# Interface substitutions in a minibinder against an archaeal K Homology domain-containing protein

The target was a K Homology domain-containing protein from Archaea.

Target sequence: MLPICDICAKTGVLCGACETKLDKGELTPLDVELSGILYNLGSGEIGFEKAIDTGDNVIIITQKEAVGKVIGKGGKNLKTLSKKLGKKVQVIGTGKLAELIDDFMAPTRIIGVNTVYKPDGSTIQKVRISKMEKDKLNIEVGTMQNLIHSLTGDNVEIMFE

Starting minibinder sequence: NISMEEFRLQFKMLSSDVRRKIKNALHEIFINRKDKKIIKEKIKILRKVMKLSDDEYKELLRVVKNDDEETILDTITYYVRKYVQRIAKKLSQ

All structures and effects on binding were computed rather than measured, and are at best reasonable estimates.

## Helix 1 and its target partners

The predicted effect of E5N on affinity was beneficial. In binder helix 1, Glu5 had only rested against target Pro29. Asn5 kept that contact and added hydrogen bonds to the Pro29 backbone and to target Glu33. A neutral amide probably suited this acidic neighbor better than a carboxylate did. Elsewhere, binder Met4 lost its packing against Glu33, and binder Arg8 lost its salt bridge to target Glu19 and its contact with target Leu22. The variant became the current lead.

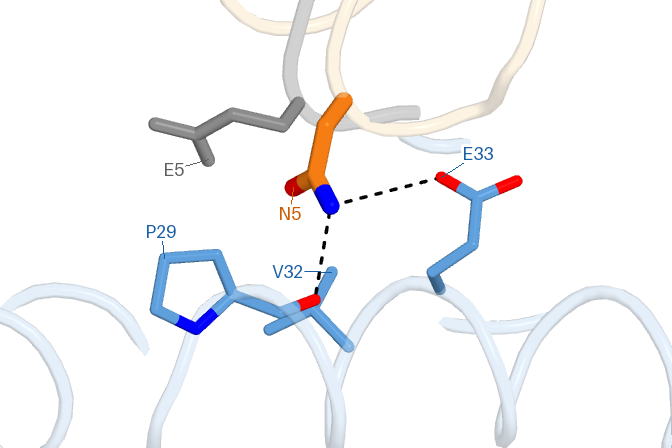
E5N beside target Pro29, Val32 and Glu33, with the old side chain in gray, the new one in orange and target residues in blue. Here and below, any dashes link polar atoms that lie close in one sampled model; the text follows the consensus of the predictions, so the two can differ.

Checked in silico, F7S+R8F+E70M looked like a major downgrade. In the current lead, Phe7 lay against target Gly12 and Val13, Arg8 touched target Leu14, and Glu70 in helix 5 paired with target Lys10. The variant could not be placed reliably on the target, so its contacts were unknown. Losing an aromatic contact and a charge pair may both have mattered, but the substitutions were not separated.

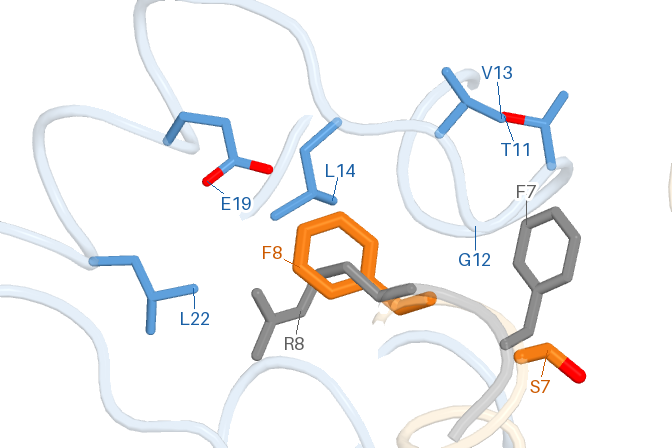
R8F and F7S, laid onto the earlier design's pose, near target Thr11, Gly12, Val13, Leu14, Glu19 and Leu22.

## Contacts around target Thr11 and Val13

In the H27W variant, predicted recognition of the target was poorer than in the current lead. His27 in binder helix 2 had contacted target Ile7 and Cys15 and hydrogen-bonded to the backbone of target Val13. Trp27 retained only Ile7, suggesting that the bulky indole could not present its polar group to the same backbone. A new hydrogen bond from binder Lys23 to the backbone of target Leu14 apparently did not compensate.

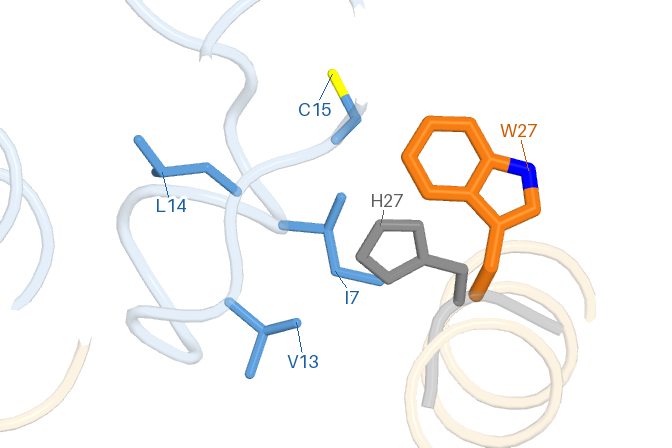
H27W with target Ile7, Val13, Leu14 and Cys15.

Once L26F was introduced, the modelled interaction with the target weakened sharply. Leu26 in binder helix 2 sat against target Thr11 and Val13, and Phe26 touched the same residues, so the contacts did not explain the loss. The larger, rigid ring may have fitted poorly in a space suited to leucine.

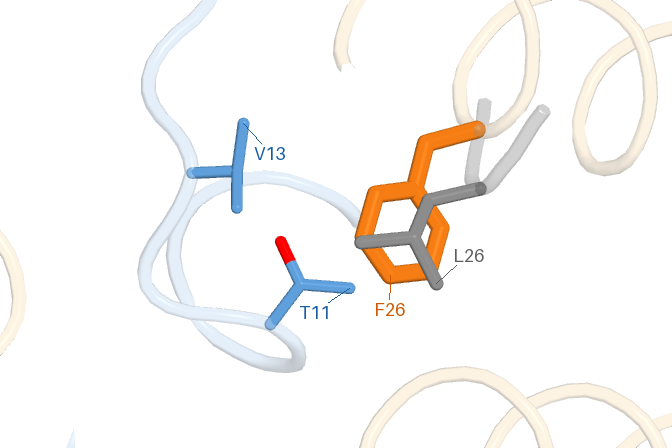
L26F beside target Thr11 and Val13.

As for R81W, the design was predicted to bind better. Arg81 in binder helix 5 had hydrogen-bonded to the backbone of target Thr11, and Trp81 did likewise, leaving no evident cause for the gain. One possibility was that the indole supplied a hydrogen-bond donor with less flexibility and no charge. R81W joined E5N in the current lead.

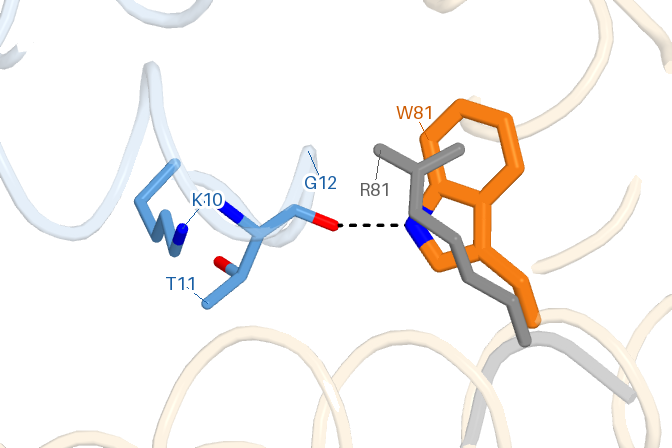
R81W near target Lys10, Thr11 and Gly12.

The computed effect of F7T on affinity was strongly detrimental. Binder Phe7 had covered Gly12 and Val13 in a target loop, whereas Thr7 made no lasting contact. Glycine leaves the backbone exposed to a flat ring, and threonine was probably too short to reach it. The loss came despite new packing of binder Arg8, Leu73 and Trp81 against target Leu22, Lys10 and Thr11, respectively.

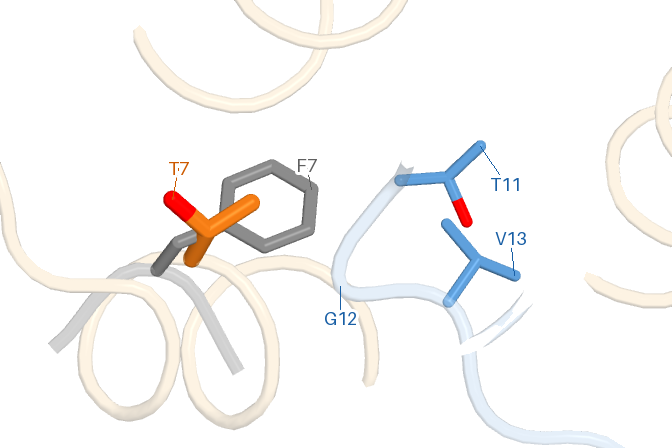
F7T with target Thr11, Gly12 and Val13.

## Contacts along the target helices

On computational testing, N5M+L73Y+D74E appeared to be a severe downgrade. In the current lead, Asn5 hydrogen-bonded to target Pro29 and Glu33, while in helix 5 Leu73 grazed target Lys10 and Asp74 formed a salt bridge with it. No dependable bound arrangement emerged for the variant. Methionine lacks the amide of asparagine, tyrosine adds bulk and glutamate extends the charge farther out, so any of these changes could have contributed.

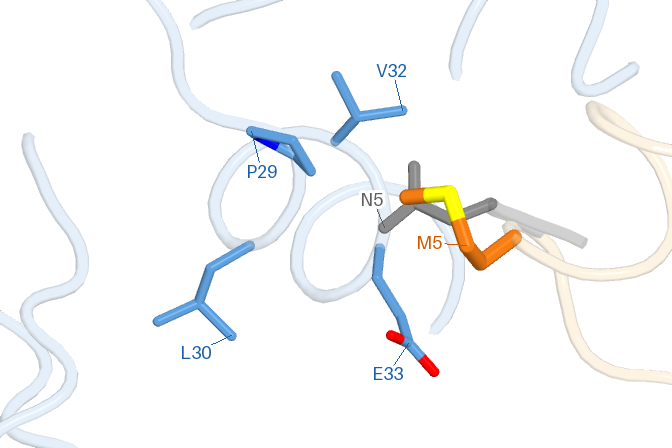
N5M near target Pro29, Leu30, Val32 and Glu33.

In the F30L variant, modelled recognition of the target was far poorer than in the current lead. Phe30 in binder helix 2 had spanned Asp6 and Ile7 on a target helix, but Leu30 reached only Ile7. Hydrophobic character alone therefore seemed insufficient, and the breadth of the ring probably mattered.

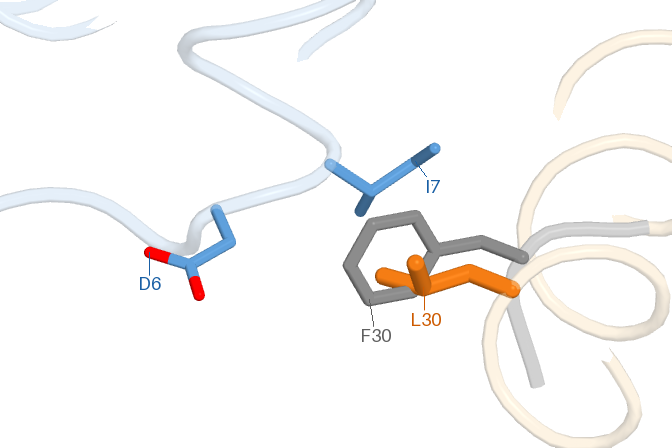
F30L beside target Asp6 and Ile7.

Once H27Y+L73V+T77N was introduced, the predicted interaction strengthened. Binder His27 had no stable contact in the model of the current lead, although it had made contacts earlier. Tyr27 lay against target Ile7, Val13 and Cys15 and hydrogen-bonded to the backbones of Val13 and Cys15. In binder helix 5, Val73 packed against target Lys10, which leucine had only brushed. Binder Asn77 kept the contact that threonine had made with target Thr11 and added a hydrogen bond to the Lys10 backbone. Binder Leu26 lost contact with Val13.

Better pairing with exposed target backbone was a plausible cause, although no single substitution could be credited. All three were carried into the current lead.

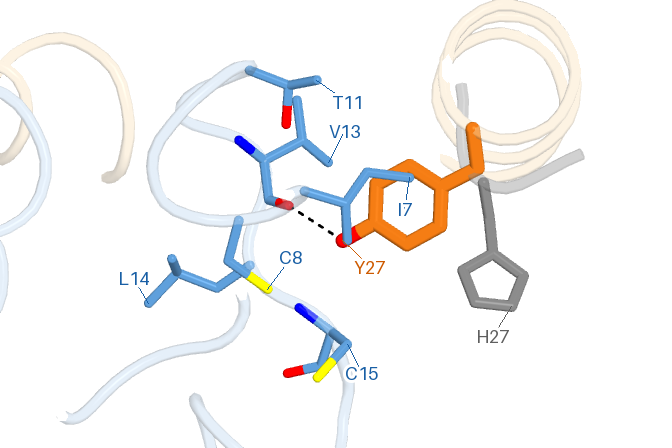
H27Y among target Ile7, Cys8, Thr11, Val13, Leu14 and Cys15.

## Side chains facing target Val13 and Ile7

As for F11Y+V73L+I87E, the design was expected to bind about as well as before. In binder helix 1, Tyr11 rested on target Val13 just as Phe11 had. Binder Leu73 made only marginal contact with target Lys10, where valine had packed, and position 87 in helix 5 had no persistent target contact as either isoleucine or glutamate. The current lead was retained.

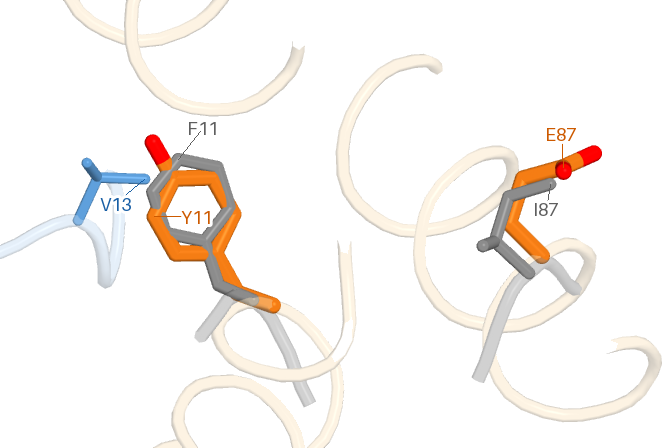
F11Y and I87E, shown with target Val13.

No appreciable effect on affinity was expected from I31L. Both isoleucine and leucine at this position in binder helix 2 only skimmed target Ile7. Exchanging similar hydrophobic side chains at the edge of the interface probably changed little, and the substitution was not kept.

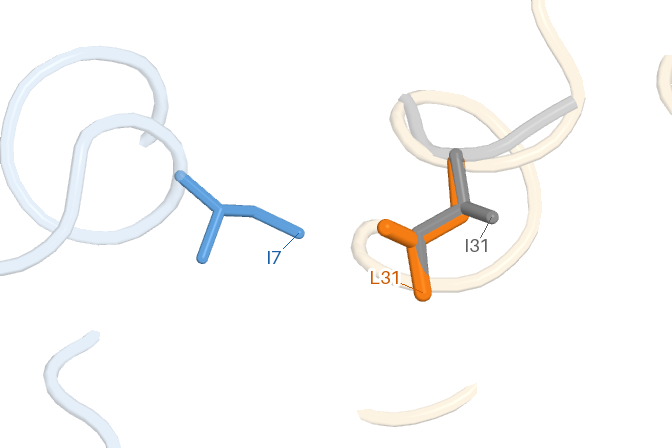
I31L near target Ile7.

Examined in silico, F11P+F30M+E70I looked like a large step down. In the current lead, Phe11 contacted target Val13, Phe30 covered target Asp6, Ile7 and Lys10, and Glu70 lightly touched target Lys10 and Ser43. The variant gave no trustworthy model of the complex. Proline may have distorted helix 1, and methionine removed a ring that F30L had suggested was important, but the individual effects were unresolved.

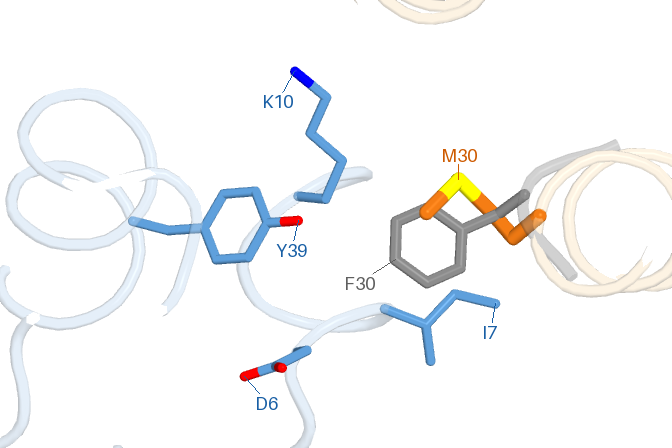
F30M, laid onto the earlier design's pose, with target Asp6, Ile7, Lys10 and Tyr39.

In the variant carrying F11Y alone, computed recognition of the target was about equal to that of the current lead. Either ring lay against target Val13, and the added hydroxyl found no hydrogen-bond partner on the target. The binder kept Phe11.

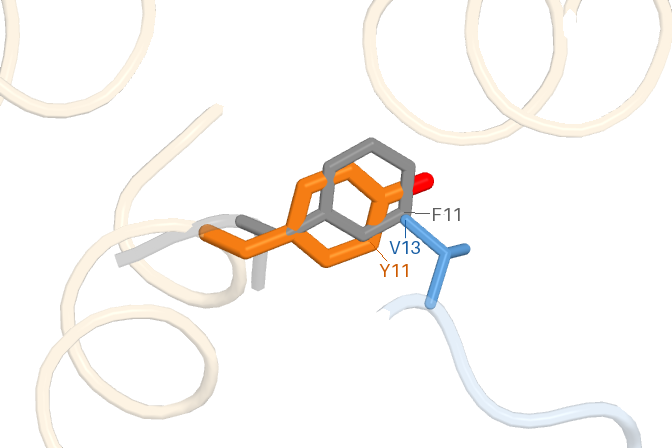
F11Y beside target Val13.

## Charged target residues and the loop backbone

Once K12F was introduced, the predicted interaction weakened greatly. Lys12 in binder helix 1 had formed a salt bridge with target Glu19, and with phenylalanine there the binder had no well-defined placement on the target. This single substitution suggested that the charge pair was important, although an unfavorable effect of the ring itself could not be excluded.

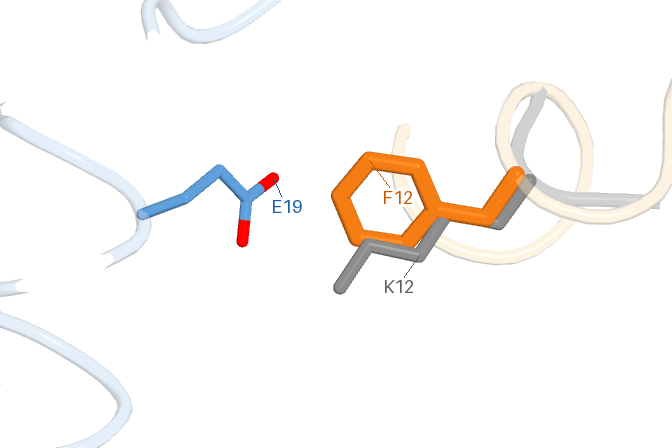
K12F, laid onto the earlier design's pose, near target Glu19.

As for Y27H, the reverted design was predicted to bind about as well as the current lead. Binder His27 kept the contacts with target Ile7 and Cys15 and the hydrogen bond to the Val13 backbone. It lacked the packing against Val13 and the bond to the Cys15 backbone that tyrosine had made, so these appeared dispensable. Both residues offered the Val13 hydrogen bond that tryptophan had lost. Tyr27 remained in the current lead.

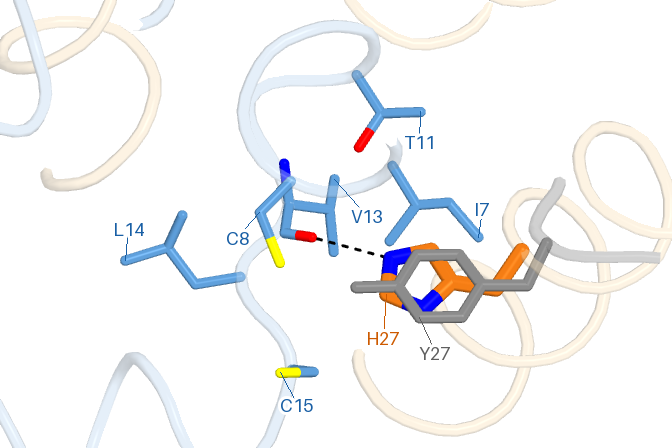
Y27H among target Ile7, Cys8, Thr11, Val13, Leu14 and Cys15.

The expected effect of V73L on affinity was negligible. Binder Val73 had packed against target Lys10 and Leu73 scarcely reached it, so this contact seemed to contribute little. Val73 was retained. Because reversions at binder positions 27 and 73 were each neutral, T77N may have mattered in the earlier joint gain, but it was never tested alone.

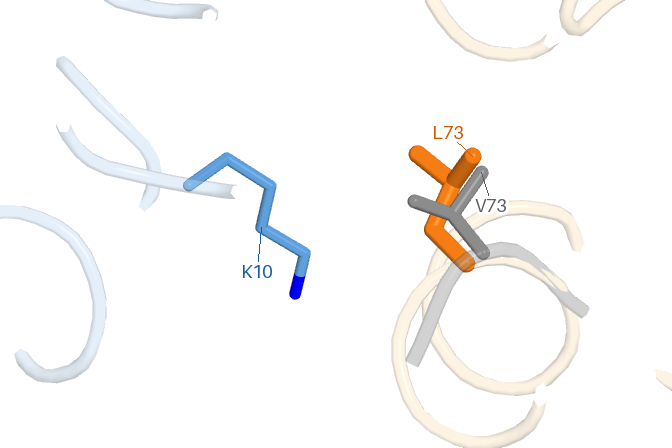
V73L beside target Lys10.

## The interface as a whole

The best design carried E5N+H27Y+L73V+T77N+R81W. It was predicted to bind far better than the starting design, and its interface was modelled with confidence.

Final minibinder sequence: NISMNEFRLQFKMLSSDVRRKIKNALYEIFINRKDKKIIKEKIKILRKVMKLSDDEYKELLRVVKNDDEETIVDTINYYVWKYVQRIAKKLSQ

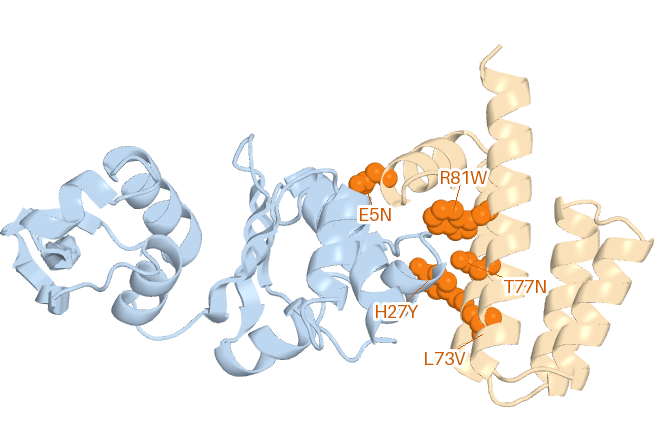
The whole final complex, with the target in pale blue, the binder in pale orange and side chains that differ from the start as orange spheres.

The predictions favored a binder that covered the target from Asp6 to Cys15 with closely fitted side chains. This meant phenylalanine at binder position 7 over target Gly12 and Val13, phenylalanine at 30 over target Asp6 and Ile7, and leucine at 26 beside target Thr11. Binder position 11 accepted phenylalanine or tyrosine. Binder Met4 and Lys23 also lay against the target but were never varied.

Around this core, the predictions favored hydrogen bonds to the target backbone: asparagine at binder position 5, tyrosine or histidine at 27, tryptophan at 81 and, less certainly, asparagine at 77. They also favored lysine at binder position 12, opposite target Glu19. Binder Arg8 and Asp74 formed salt bridges with target Glu19 and Lys10, respectively, but were changed only alongside other residues. Binder positions 31, 73 and 87 tolerated the substitutions tried.

The changes to avoid, on these predictions, were smaller, nonaromatic side chains at binder positions 7 and 30, phenylalanine at 26, tryptophan at 27, and a hydrophobic ring in place of the positive charge at 12.